Residue replacements in a nanobody against a DUF4160 protein

The target is a DUF4160 domain-containing protein from Bacteroidota.

Target sequence: MPTILIINGYRFYFYSADKNEPAHVHVEKGNGDAKIWLEPIIKPKYFNNYKAKEKKEIVEIVSKNYQLLIDKWYEFFRK

Starting nanobody, numbered sequentially along the chain: QVQLQESGGGLVQAGGSLRLSCAASGNIDLLVQMGWYRQAPGKEREFVAAINTGGGTEYADSVKGRFTISRDNAKNTVYLQMNSLKPEDTAVYYCASAAGLYWGQGTQVTVSS

This is the structural model for those sequences.
């Protein structure tokens, strides 16, 4: 489960139990976690234990780092 | 900071068509994903369609087959072709970026029966 980014204490990492899933990134900080789809568009699947401000921070970080995340996804999963 | 400016709204009869445009400028990292949301009076803003720079798209179920989103990456401009318009499509349409974190002032679309 490679860590791709650590920003503002949020850890962004890849995990996929099914390698046929669309590209996505997992997020954790404290007892909060999230899963954000990257394809076909950026779309949160879920947030757990995050407040509204934290959800917006996470989405902004994903948006600003989209190309890095998508490139690293295909590099890691060889697609 | 991003700037989003919509155009192309108006009044149209049911069954008609409109094409919305959104010119975007500012931090290009925040323009990777652009899309459209809409808000009818007394209702919450709802997702309509989005497109990323790689061409990936998604549509709300209520507009699939009738609306088409496209973009010109060189101009940072996103378009929404709206066909087979229904009275329920009446709303203010907002261009948005960064998965809905930033949006413009909106353009009114009114579909008369």
């Amino acid at each position: 489960m490679p860590t791709i980014l650590i920003i503002n204490g949020y850890r962004f990492y890849f995990y996929s139990a099914d390698k046929n899933e669309p590209a996505h990134v997992h997020v954790e900080k404290g007892n909060g976690d999230a899963k954000i789809w990257l394809e076909p568009i950026i779309k949160p699947k879920y947030f757990n234990n995050y407040k509204a401000k934290e959800k917006k921070e996470i989405v902004e970080i994903v948006s600003k780092n989209y190309q890095l995340l998508i490139d690293k996804w295909y590099e890691f999963f060889r697609k | 900071q991003v700037q989003l400016q919509e155009s192309g709204g108006g009044l149209v009869q049911a069954g008609g068509s409109l094409r919305l445009s959104c010119a975007a400028s500012g931090n290009i990292d925040l323009l990777v994903q652009m899309g459209w949301y809409r808000q009818a009076p007394g209702k919450e803003r709802e997702f309509v369609a989005a497109i990323n720079t790689g061409g990936g798209t998604e549509y709300a179920d209520s507009v699939k087959g009738r609306f088409t989103i496209s973009r010109d990456n060189a101009k940072n401009t996103v378009y929404l072709q709206m066909n087979s318009l229904k009275p329920e499509d009446t709303a203010v349409y907002y261009c948005a970026s960064a998965a809905g974190l930033y949006w413009g002032q909106g353009t009114q679309v009114t579909v008369s029966s």

All structures and outcomes here are computed predictions, untested by experiment.

Trial 1. The starting nanobody is the first reference, the design to beat. What does L30F in CDR1 do?

Prediction: Predicted binding is weaker. L30 rests against target K64, and phenylalanine keeps that contact while also reaching target E60. The contacts alone do not explain the loss.

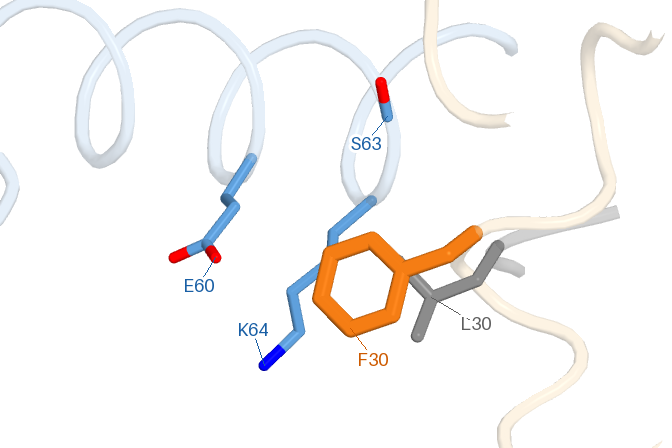
L30F near target E60, S63 and K64, with the old side chain gray, the new one orange and target residues blue. In every panel, a dashed line is a polar contact in that particular model; some don't hold up in repeat predictions, and the text doesn't count them.

Trial 2. How do V32P in CDR1, E58G in CDR2 and A99P in CDR3 fare together?

Prediction: They bring a large predicted loss. Position 32 shifts from target Y66 to S63, and position 99 from target I42 to P44. Glycine gives up the salt bridge to target K43 and most contact with I41. Any of these changes could be responsible.

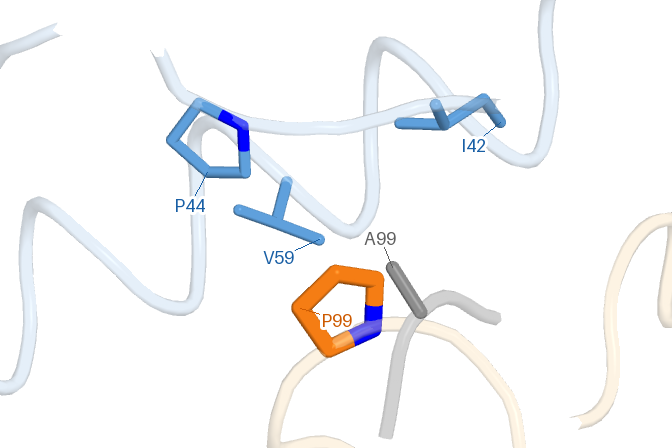
A99P with target I42, P44 and V59.

Trial 3. What follows from Y102K in CDR3?

Prediction: The variant is predicted to bind worse. Y102 hydrogen-bonds to target E60, whereas lysine finds no lasting partner. An opposite charge apparently cannot substitute for a well-placed hydrogen bond.

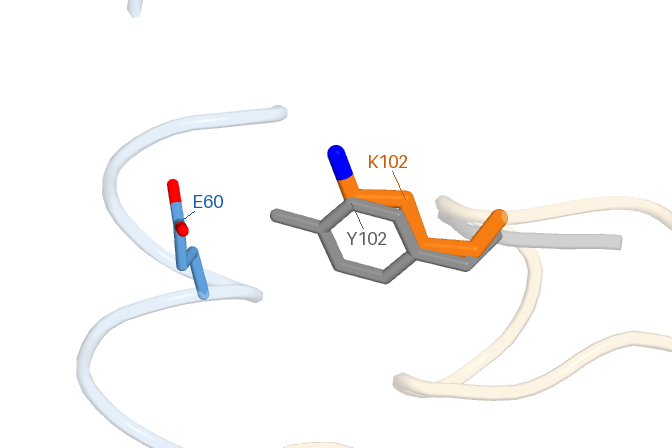
Y102K with target E60.

Trial 4. What is the effect of N52V in CDR2?

Prediction: It gives a predicted gain and becomes the reference. Asparagine hydrogen-bonds to the target's P40 backbone and Y66, while valine nestles against target I41 and Y66. Nonpolar contact with these side chains seems worth more than the bonds surrendered.

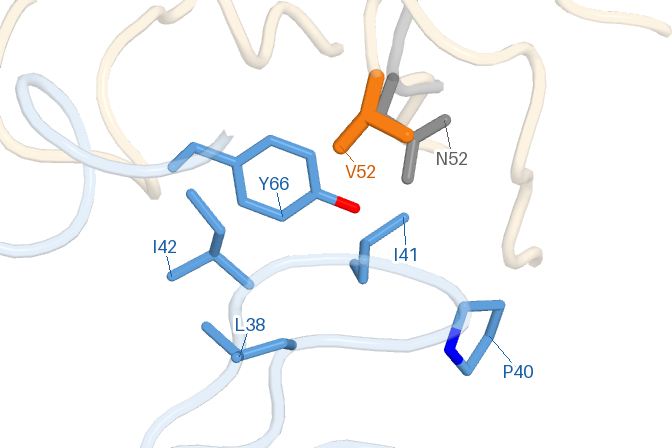
N52V with target L38, P40, I41, I42 and Y66.

Trial 5. How does L101T in CDR3 compare?

Prediction: Predicted binding is about the same, and L101 stays. Leucine lies against the target's helical K56, V59 and E60, of which threonine keeps only K56. New contacts may compensate: the binder's D29 backbone hydrogen-bonds to target S63, and binder Y102 settles against target K56 and E60.

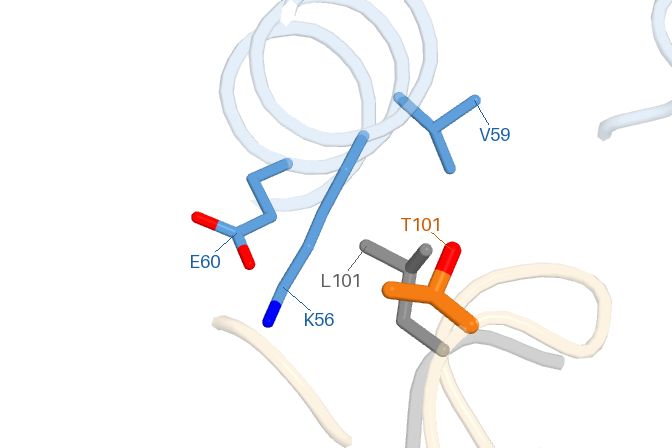
L101T with target K56, V59 and E60.

Trial 6. What happens with L30Y in CDR1?

Prediction: It underperforms in silico. Like phenylalanine, tyrosine adds target E60 to the existing K64 contact. Both rings fall short, suggesting that this site suits the smaller, branched leucine.

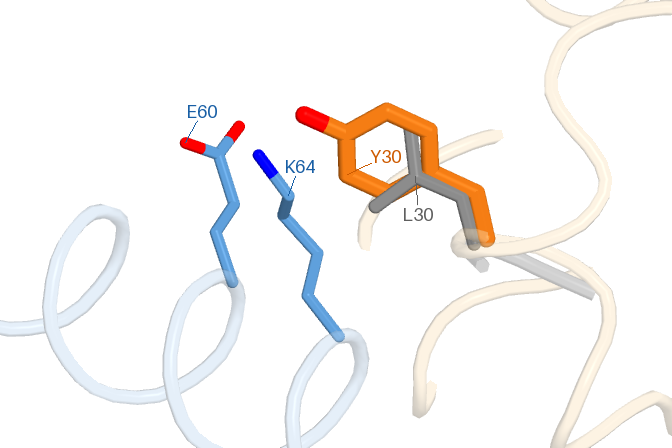
L30Y with target E60 and K64.

Trial 7. What does I51L in CDR2 do?

Prediction: Predicted binding is far weaker. I51 only grazes target I41, yet the leucine variant cannot be placed reliably on the target. Direct contacts do not explain this; isoleucine may support the shape of CDR2.

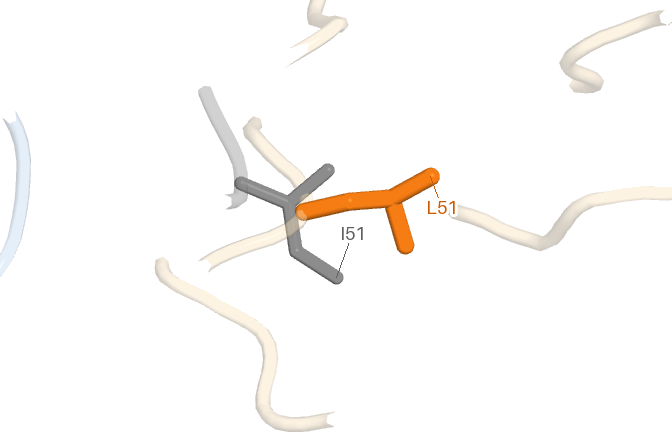
I51L, with no target residue near enough to be drawn.

Trial 8. How do G56R, T57A and E58D, all in CDR2, fare together?

Prediction: The combination outperforms the reference in silico and replaces it. G56 hardly meets the target, whereas arginine lies along target E39 and P40 and hydrogen-bonds to the P40 backbone and Y66. Position 57 remains peripheral. The shorter D58 keeps the contact with target I41 and the K43 salt bridge, and adds P40. This trial cannot apportion the credit.

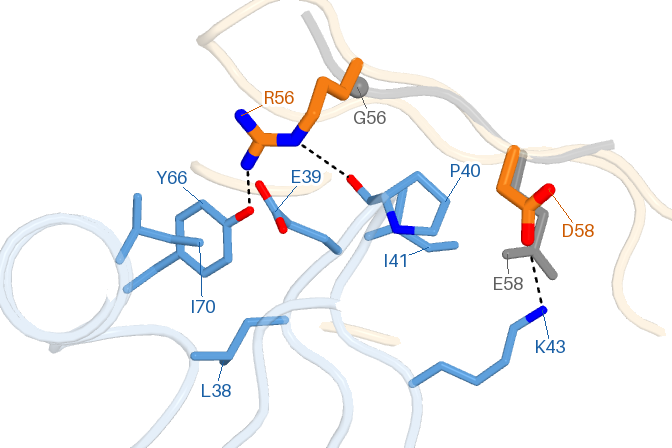
G56R and E58D with target residues including E39, P40, I41, K43 and Y66.

Trial 9. What happens when V52N restores the original asparagine?

Prediction: The replacement is computed to be unfavorable. Valine's fit against target I41 and Y66 gives way to glancing contact with P40 and Y66. Binder R56 gains a salt bridge to target E39 but loses its hold on P40 and Y66. Valine again appears the better match.

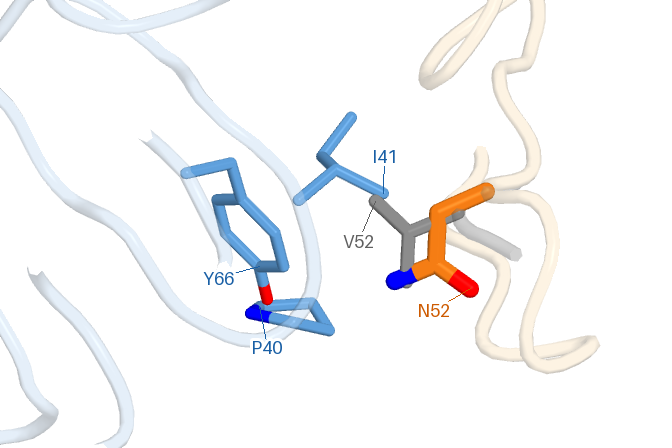
V52N with target P40, I41 and Y66.

Trial 10. What comes of V52T in CDR2 with A99S and L101S in CDR3?

Prediction: The predicted loss is large. T52 keeps target I41 but loses Y66, S99 moves from target I42 to V59, and S101 scarcely reaches the helix. Binder R56 trades its hydrogen bonds for a salt bridge to target E39. Making these nonpolar positions polar plausibly erodes packing, though their effects are not separated.

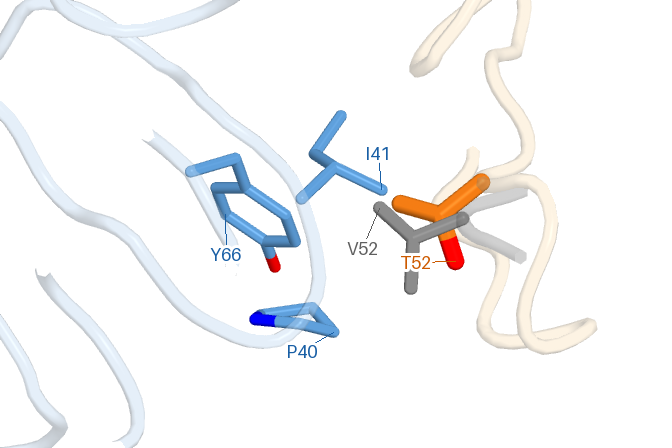
V52T with target P40, I41 and Y66.

Trial 11. How do I51L and D58K in CDR2 fare with L101I in CDR3?

Prediction: The variant is predicted to bind far worse. No dependable arrangement of the complex emerges. Lysine puts a positive charge where D58 pairs with target K43, and isoleucine reshapes a side chain facing the helix. However, I51L alone did similar damage earlier, so neither can be singled out.

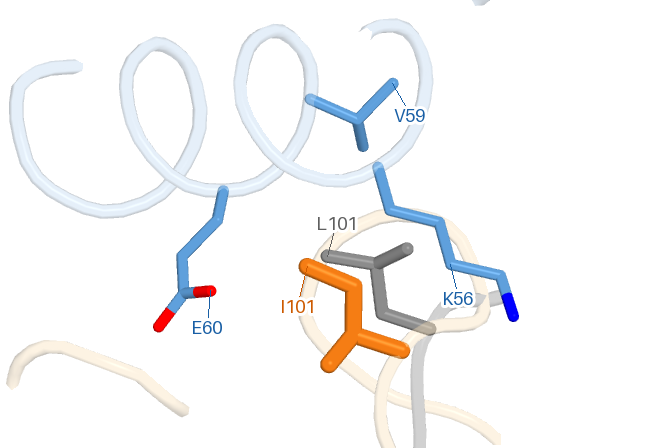
L101I with target K56, V59 and E60, the variant overlaid on the reference's pose.

Trial 12. What happens when R56G restores the original glycine?

Prediction: Predicted binding is essentially unchanged, and the reference keeps R56. Glycine only brushes target P40 and I41, giving up arginine's packing and its hydrogen bonds to the P40 backbone and Y66. Those contacts seem dispensable, so the gain in trial 8 may owe more to T57A, E58D or both.

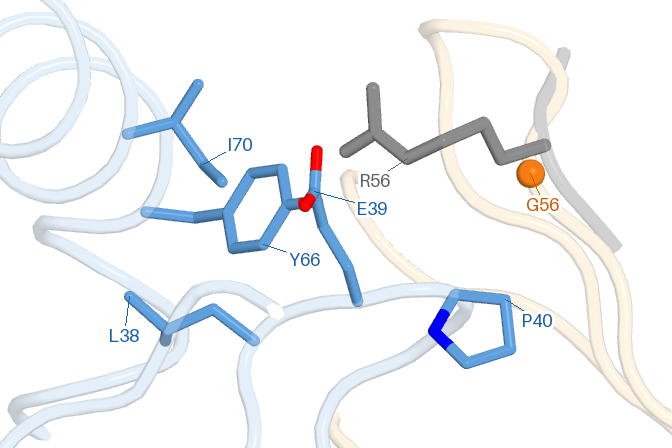
R56G with target L38, E39, P40, Y66 and I70.

Trial 13. What is the effect of V52S?

Prediction: It is computed to be strongly unfavorable. Serine makes no persistent contact where valine meets target I41 and Y66, and binder R56 loses its bond to the target's P40 backbone. Serine is probably too small and polar for this patch.

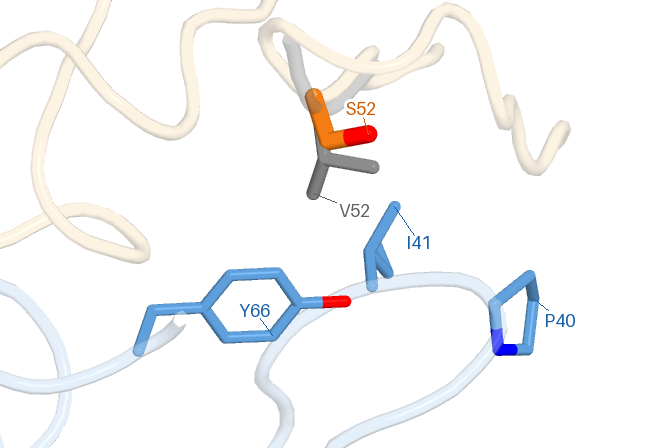
V52S with target P40, I41 and Y66.

Trial 14. How does A98Y in CDR3 compare?

Prediction: It underperforms badly in silico. Alanine sits just within reach of target V59 and S63. Tyrosine presses against target E60 and S63, but binder A99 loses target I42, suggesting that the bulky ring displaces the loop.

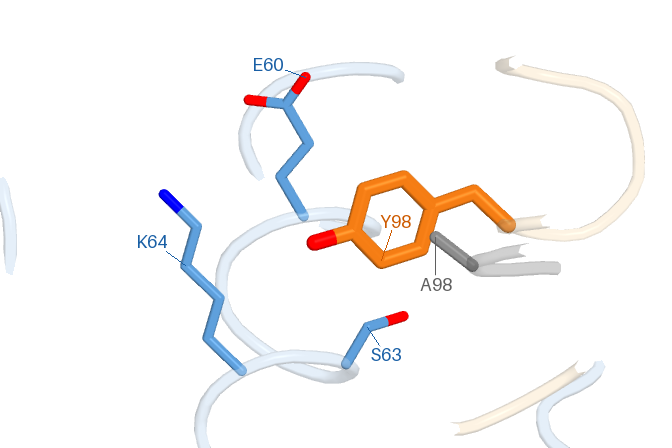
A98Y with target E60, S63 and K64.

Trial 15. What does V52W do?

Prediction: Predicted binding is much weaker. Valine's fit against target I41 and Y66 is replaced by an uncertain placement of the whole nanobody. Tryptophan is hydrophobic too, but is probably too large for the space.

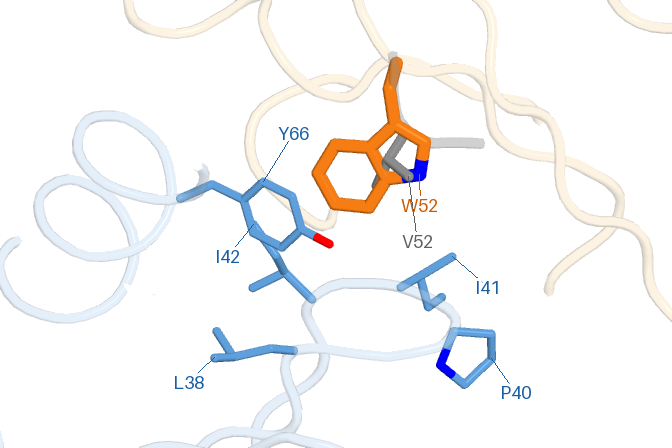
V52W with target L38, P40, I41, I42 and Y66.

Trial 16. What follows from V52A and D58G in CDR2 with Y102L in CDR3?

Prediction: A large predicted loss follows. A52 and L102 keep no stable target contact, and G58 forfeits the salt bridge to target K43. Binder L30 and V32 also lose target K64 and Y66, respectively, although binder R56 now leans on that tyrosine. The disruption seems widespread and cannot be assigned to one replacement.

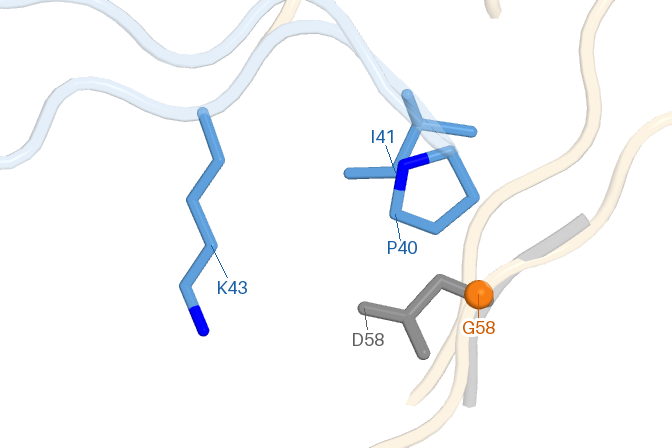
D58G with target P40, I41 and K43.

Trial 17. How does D29N in CDR1 fare with V52G and D58N in CDR2?

Prediction: This variant is predicted to bind much worse. N29 still meets target K64, but G52 loses target I41 and Y66. Neutral N58 stays against target P40 and I41 without the K43 salt bridge, and binder R56 loses its hydrogen bonds. The missing valine and charge are plausible causes, neither isolated here.

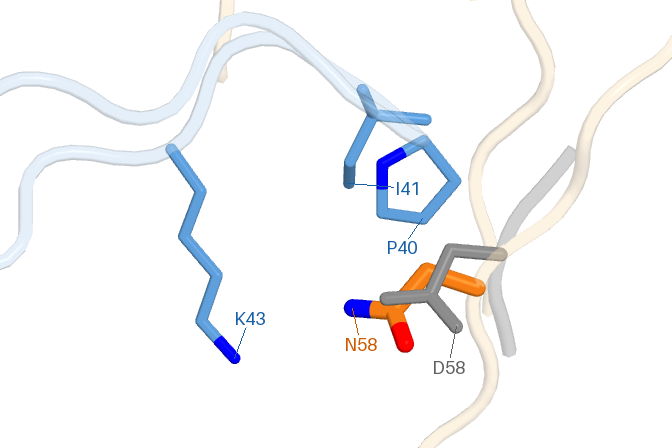
D58N with target P40, I41 and K43.

Trial 18. What happens with N27K in CDR1?

Prediction: The replacement is computed to be roughly neutral and is not kept. Asparagine only skims target K64, and lysine brings a like charge close to it. Flexible side chains at the interface's edge may accommodate that repulsion.

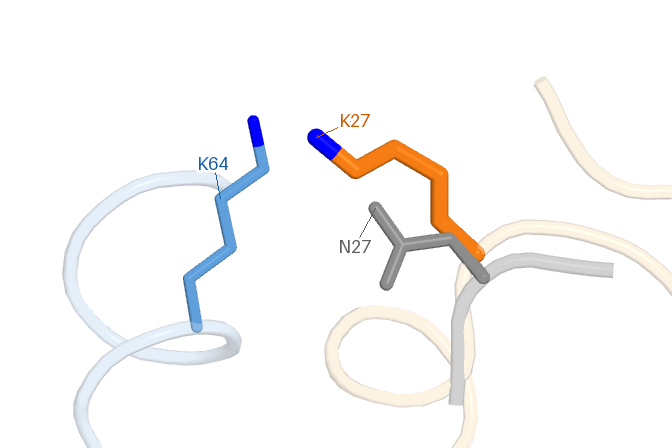
N27K with target K64.

Trial 19. What comes of Q33Y in CDR1, D58L in CDR2 and A99S in CDR3?

Prediction: Together they are computed to be highly unfavorable. The modelled complex is too uncertain to read new contacts from. In the reference, Q33 touches target I41 and I42 and hydrogen-bonds to the I42 backbone, D58 pairs with target K43, and A99 meets target I42. Disturbing them all probably undoes the grip on this stretch, with each share unknown.

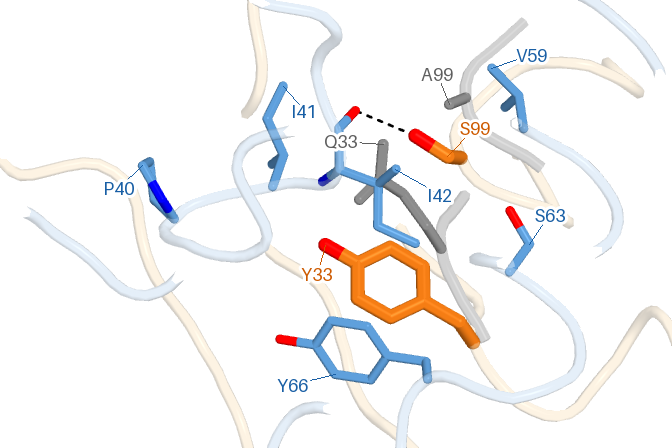
Q33Y and A99S with target P40, I41, I42, V59, S63 and Y66.

The best design overall is the one from trial 8, which carries N52V, G56R, T57A and E58D. It is predicted to bind better than the starting nanobody, and its interface is modelled with confidence.

Final sequence: QVQLQESGGGLVQAGGSLRLSCAASGNIDLLVQMGWYRQAPGKEREFVAAIVTGGRADYADSVKGRFTISRDNAKNTVYLQMNSLKPEDTAVYYCASAAGLYWGQGTQVTVSS

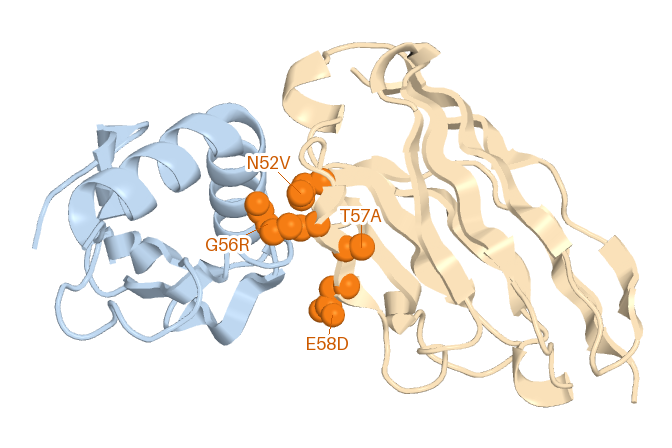
The final complex, with the target pale blue, the binder pale orange and side chains that differ from the start as orange spheres.

The predictions favor a binder that covers the target's P40 to I42 loop and nearby Y66. The clearest preference is for a compact, nonpolar valine at binder position 52, where asparagine does worse and serine and tryptophan far worse. Binder Q33, F47, A50 and A99 surround target I41 and I42, while binder V32 meets target Y66, though none is tested alone. An acidic residue at position 58 facing target K43 appears desirable, on evidence from combined replacements only. Position 56 accepts arginine or glycine.

Along the target's helix from K56 to K64, the predictions favor leucine over an aromatic ring at binder position 30, a small alanine at 98, and a tyrosine at 102 that hydrogen-bonds to target E60. Position 101 tolerates threonine, and 27 tolerates lysine. They argue against bulky rings at 52 or 98, and against I51L, which looks conservative and lies largely out of contact, yet brings a large predicted loss.